# A nanobody against a Gemmiger HPr protein

The starting nanobody lies across the strands of its target, a Gemmiger protein annotated as a PTS HPr component phosphorylation site, and holds on mainly through CDR2 and CDR3.

Target: MVAHLLTASRAPGSTLDTGAEDAADCVRLFWRSFIMVKQVKVSNFTEVKGIVSAAAKCYNDVGVHDMKGSIADAKSILGMMSLDYSHPVKIVCEDERDLNSVVNAIKQ

Starting nanobody: QVQLQESGGGLVQAGGSLRLSCAASERLSSLVSMGWFRQGPGKEREFAAAISLVVDITYYADSVKGRFTISRDNDKNTVYLQMNSLKPDDTAVYYCAARPLRRFGPGRLERNYDYWGQGTQVTVSS

Here is the predicted structure of the unmutated complex.
Amino acid sequence: MVAHLLTASRAPGSTLDTGAEDAADCVRLFWRSFIMVKQVKVSNFTEVKGIVSAAAKCYNDVGVHDMKGSIADAKSILGMMSLDYSHPVKIVCEDERDLNSVVNAIKQ
Amino acid sequence: QVQLQESGGGLVQAGGSLRLSCAASERLSSLVSMGWFRQGPGKEREFAAAISLVVDITYYADSVKGRFTISRDNDKNTVYLQMNSLKPDDTAVYYCAARPLRRFGPGRLERNYDYWGQGTQVTVSS
């Protein structure tokens, strides 16, 4: 990988202090090149079950963060039921394919 | 393994401001969250504020919401707590705490934080 991408694509203050990960669907800056984040609104228990079922098929760990700082293992229904869904949650994974499979479970 | 060092505490009049700093011995990217707990005279240690470093979410105890702001500087491996409109009830030892990656559970419970600083005293006088 060419080192020149580090200087052009990462403005340290803007990417570290902004909500860039909230808007981005695929590629992250140097510090988060191995961690992908997508924000989703979870509206009912069927969607929670869908996330858990999809995450259980993933090779990688999948985390879900609520707005109160709770973090659940997306592979655990008990953990997922403990989150606050009154606001969108953030789904976190090291692998884009696994992340997308979990996010797509909600859209079904 | 991660060492945390607080600074910035002191004596301030009610209505005043202080900024606390917590420097980590390792990169913030090795942590899922960092935050502040406080212990007032004769009280149990309680959650004050934290930041989820991976997803950049800040969250606060109701007693400090709107007055305290948590932020970070990844280049300095440091998290800050800006405390405004201070009240005598804010008098406490303030502890920095951190959660390692893959630590699940509520972000307000101190048992979910593995690394702790020694604390810095904040005293708010009337």

In CDR2, V54, V55 and I57 cover a patch around target V37, H65, K90 and V92, while Y59 leans on the target's K68–G69 loop. In CDR3, F104 rests on target I71, A72 and D73, and G105 and G107 pair backbone to backbone with target I71 and G69, respectively. Numbering is sequential along each chain, with no antibody scheme. All structures and binding effects here come from computation, not experiment.

## CDR2 and CDR3 along the target's G69–D73 stretch

The Y59G/F104W mutant is predicted to bind far worse than the start. It strips away the tyrosine beside target K68 and G69 and enlarges the ring over target I71–D73. No reliable pose emerges, and either edit could be responsible.

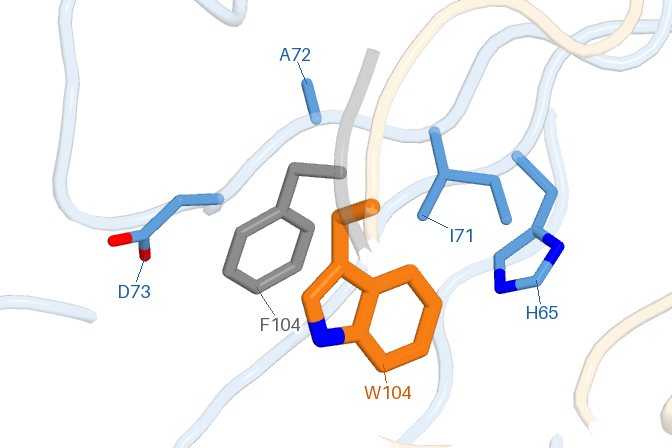
F104W laid onto the earlier pose near target H65, I71, A72 and D73, with the old side chain gray, the new one orange and target residues blue. Here and below, any dashes link polar atoms that lie close in one sampled model; only those that persist from model to model count as bonds in the text.

F104V alone brings a large predicted loss, again with no dependable placement. Valine is still hydrophobic but short and branched, so the target's I71–D73 surface probably needs the reach of a flat ring.

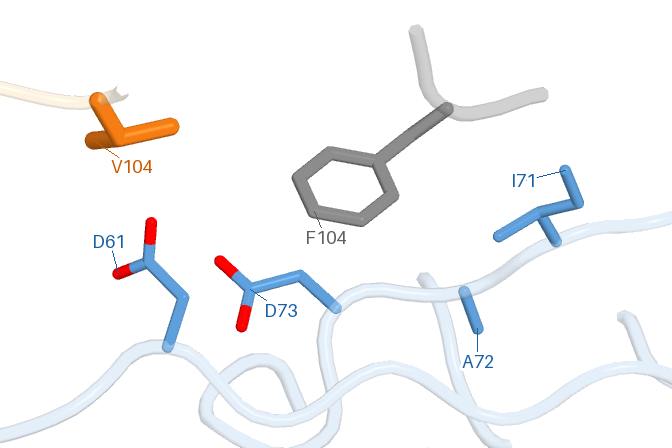
F104V on the earlier pose, with target D61, I71, A72 and D73.

With S52K/R99A, predicted binding is essentially unchanged. In CDR2, S52 only grazes target H65 and G69, whereas lysine lies against G69 and I71. In CDR3, alanine gives up R99's hydrogen bond to the target G69 backbone and its contact with I71. The edits may offset each other, though the pose also differs. Neither is kept.

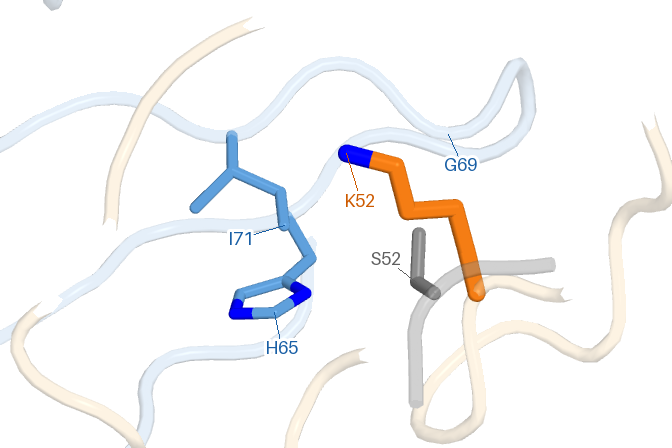
S52K beside target H65, G69 and I71.

V55Q/L101V is expected to be a stronger binder than the start. V55 touches target V37, H65 and K90; glutamine stays against K90 and uses its polar reach to hydrogen-bond to the backbone of H65 and D66. In CDR3, L101 has no lasting partner, but valine meets target I35 and E94.

As the pose shifts, binder V54 takes over V55's backbone bond to target K90, and binder R99 loses its bond to target G69. Either edit could supply the gain, and both carry forward in the best design so far.

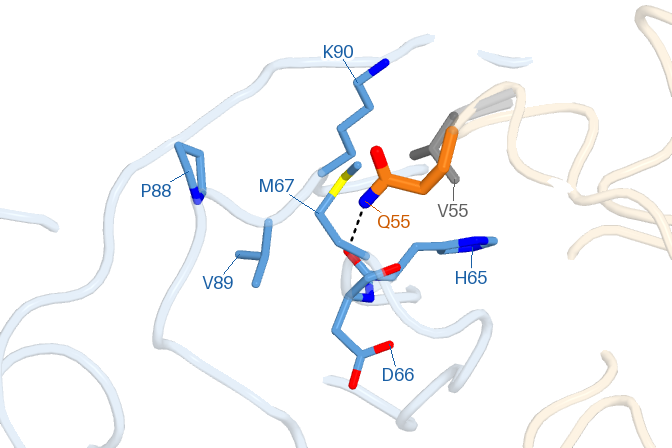
V55Q near target H65, D66, M67 and K90, with the old binder laid onto the new pose.

Adding R103M/F104N sharply reduces predicted binding. R103 only brushes target I71, while F104 now spreads over target V62, G63 and I71–D73. The mutant cannot be placed with confidence. I suspect the exchange of that ring for a small polar amide, although the lost arginine may contribute.

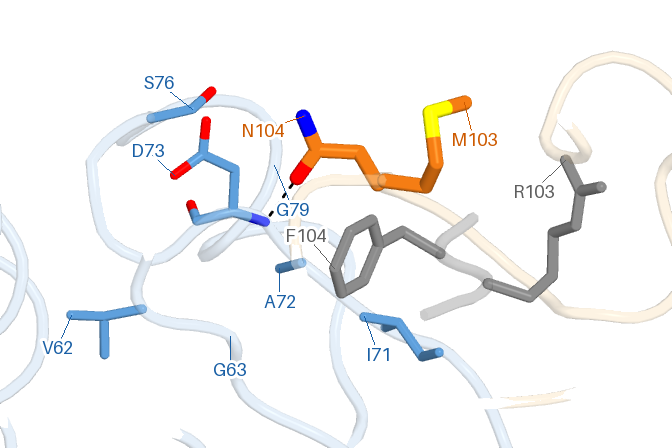
R103M and F104N with target V62, G63, I71, A72 and D73.

V101H/F104P is predicted to bind much worse than the best design so far. Histidine puts a larger, polar group where valine meets target I35 and E94, and proline removes the F104 ring while constraining the backbone. With no trustworthy pose, these effects cannot be separated.

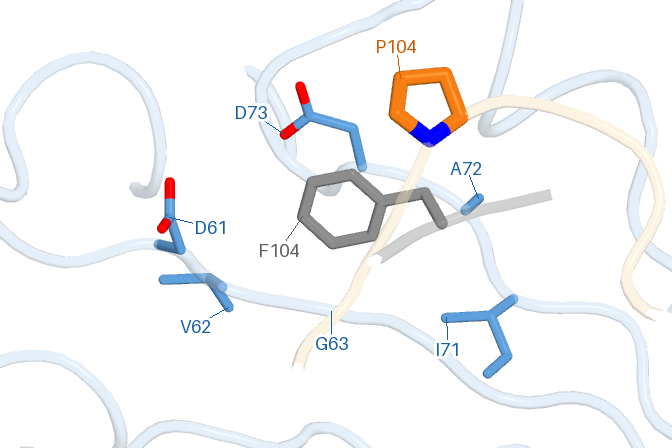
F104P on the earlier pose, among target D61–G63 and I71–D73.

## Around target H65, I35 and I71

For V32T/G105A, predicted binding is far weaker, and the pose is unresolved. Threonine adds a hydroxyl where V32, in CDR1, touches target H65. Alanine adds a methyl where G105 pairs with the target I71 backbone, an approach that may leave no room for a side chain.

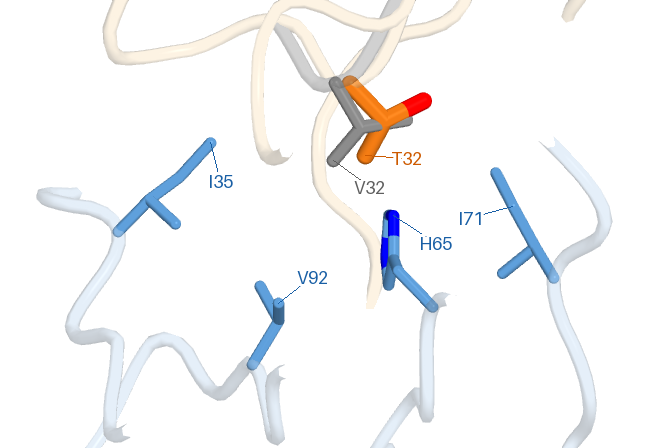
V32T on the earlier pose, with target I35, H65, I71 and V92.

L31P/G105D also gives a large predicted loss. L31 scarcely reaches target I35, but proline could distort CDR1, and aspartate brings bulk and charge to the pairing with target I71. No convincing pose shows which matters more.

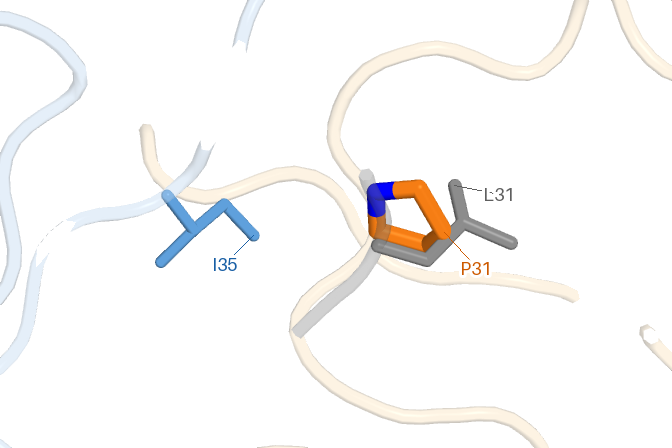
L31P on the earlier pose, beside target I35.

V54G/G105L is expected to be a much weaker binder, with no settled placement. It removes the valine nestled among target V37, H65, K90 and V92 and puts a bulky residue next to target I71, so both CDR2 and CDR3 may be disturbed.

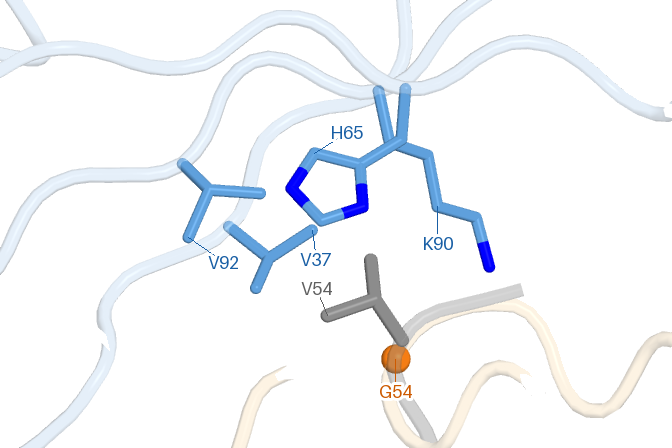
V54G on the earlier pose, with target V37, H65, K90 and V92.

## Target H65 and the loop that follows it

S52D greatly reduces predicted binding. Serine has no steady partner in the best design so far, and aspartate gains a hydrogen bond to target H65. But the pose moves: binder V54 loses its backbone bond to target K90, and binder Q55 loses its bond to target H65 and its packing against D66. Here the new bond seems not to repay those losses.

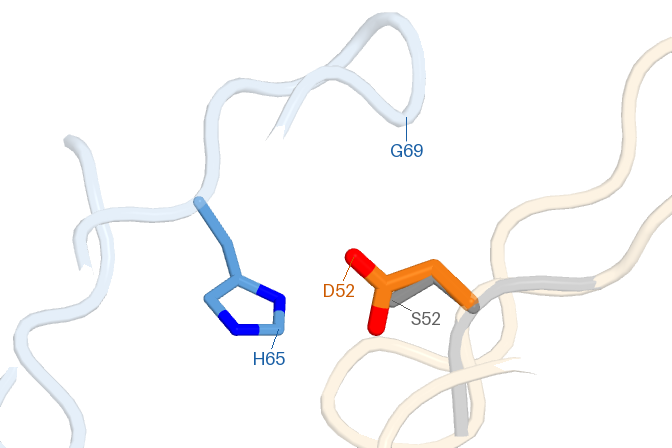
S52D near target H65 and G69, with the old binder laid onto the new pose.

The P106N mutant, in CDR3, is predicted to bind far worse. Proline makes no consistent contact and the mutant has no reliable pose, so contacts do not explain this. Proline's rigidity may help shape the loop in this design.

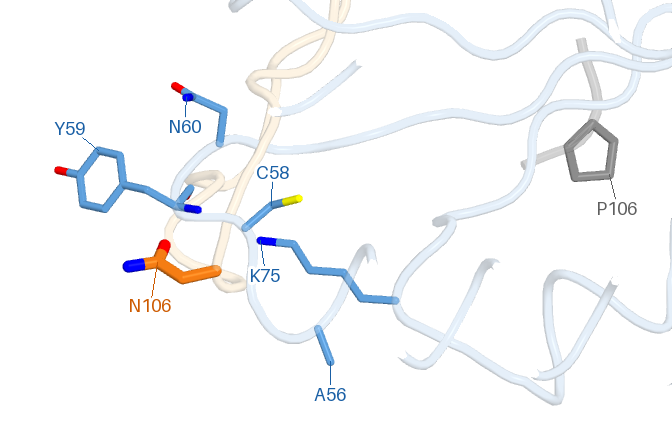
P106N on the earlier pose, with the target's A56, C58, Y59, N60 and K75.

With G107I, predicted binding is improved. In the best design so far, G107 only skims target G69; isoleucine rests against it and restores the backbone pairing seen at the start. The pose adjusts so that binder Y59 touches target K68 and hydrogen-bonds to the backbone of M67 and G69, while binder Q55, I57 and V101 each give up some packing. A closer fit to this loop probably outweighs that cost, and I107 is kept.

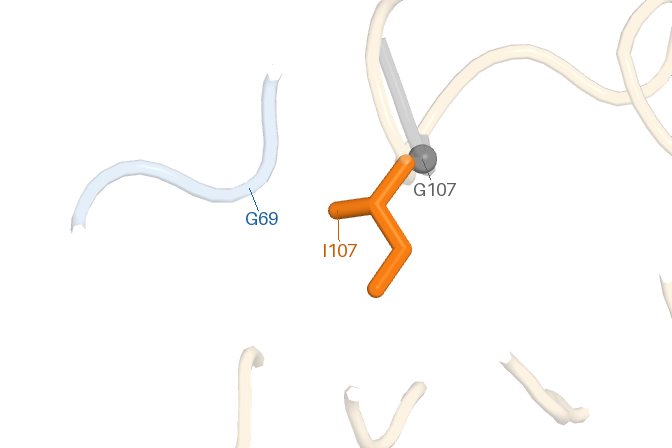
G107I beside target G69, with the old binder laid onto the new pose.

On that design, V32W causes a large predicted loss. Tryptophan keeps valine's contact with target H65 and reaches I71, but the binder shifts and its V54 comes away from target V37, K90 and V92. The big ring appears to lever CDR2 off its patch.

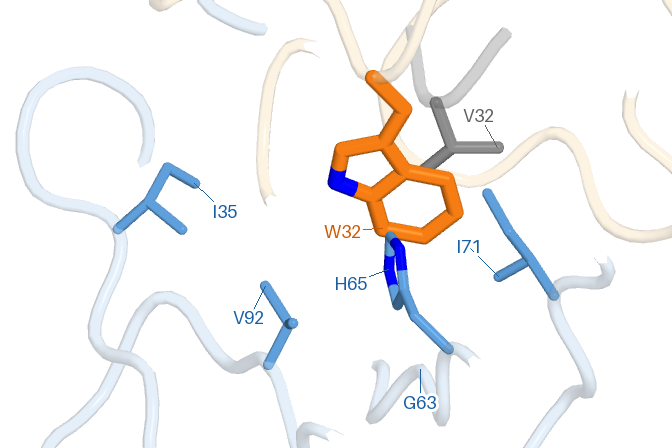
V32W among target I35, G63, H65, I71 and V92.

S52D/P106N is predicted to bind better than the best design so far, although each edit alone gave a large predicted loss before G107I. Unlike serine, D52 hydrogen-bonds to target H65, while N106, like the proline, only grazes target G69 and S70. In the shifted pose, binder R108 bonds to the target K68 backbone and binder Y59 settles against target M67. Losses include V54's contact with target K90 and Q55's bond to target H65.

The edits may need each other, or I107 may make them tolerable; these mutants cannot tell us which. Both carry forward.

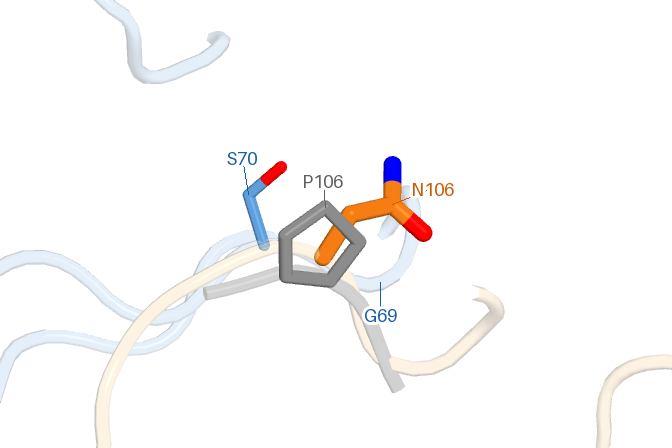
P106N beside target G69 and S70.

## CDR3 on the target's I71 strand

G105L makes predicted binding far weaker than in this updated design. Glycine pairs with the target I71 backbone, and with leucine no credible pose remains. Because this edit stands alone, it supports the idea that the position needs glycine's small size or backbone freedom.

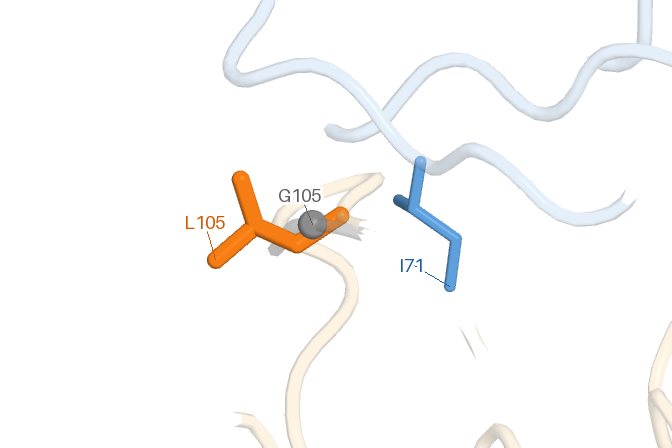
G105L on the earlier pose, next to target I71.

F104V, tried in this newer background, is again expected to be a much weaker binder. This time the complex holds its pose: valine still touches target I71, A72 and D73, and binder N106 gains a hydrogen bond to target S70. The ring's contact with target G63 is gone, however, suggesting that valine covers too little surface.

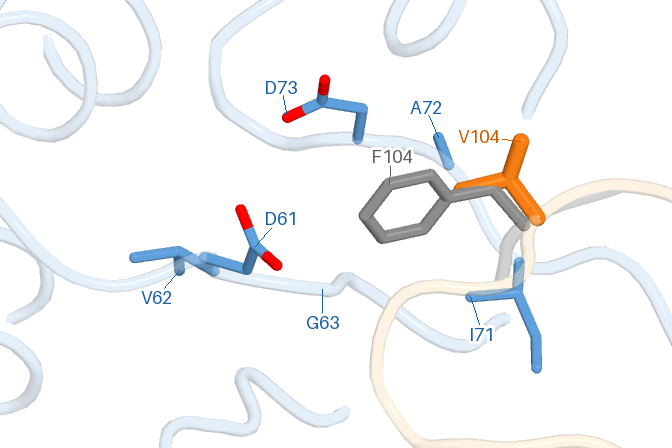
F104V with target D61–G63 and I71–D73.

## The interface as a whole

The best design overall carries S52D/V55Q/L101V/P106N/G107I and is predicted to bind far better than the start, with a confidently modelled interface.

Final nanobody: QVQLQESGGGLVQAGGSLRLSCAASERLSSLVSMGWFRQGPGKEREFAAAIDLVQDITYYADSVKGRFTISRDNDKNTVYLQMNSLKPDDTAVYYCAARPVRRFGNIRLERNYDYWGQGTQVTVSS

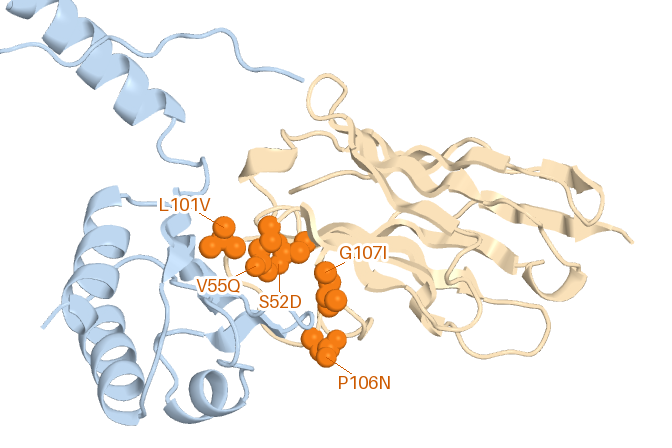
The final complex, with the target pale blue, the binder pale orange and side chains that differ from the start as orange spheres.

The predictions favor a CDR3 that lies close along the target: phenylalanine at 104 over target G63 and I71–D73, glycine at 105 paired with target I71, and isoleucine at 107 against target G69. They favor polar side chains that reach the backbone of the target's D66–G69 loop, as binder Q55, Y59 and R108 do, and compact hydrophobic ones at binder 32 and 54 around target H65.

They disfavor replacing F104, adding a side chain at 105, or putting a bulky ring at 32, and a new contact can cost more than it brings when it pulls V54 off its patch. Binder D52 and N106 are favored only as tried, together and alongside I107, so neither should be assumed to help on its own.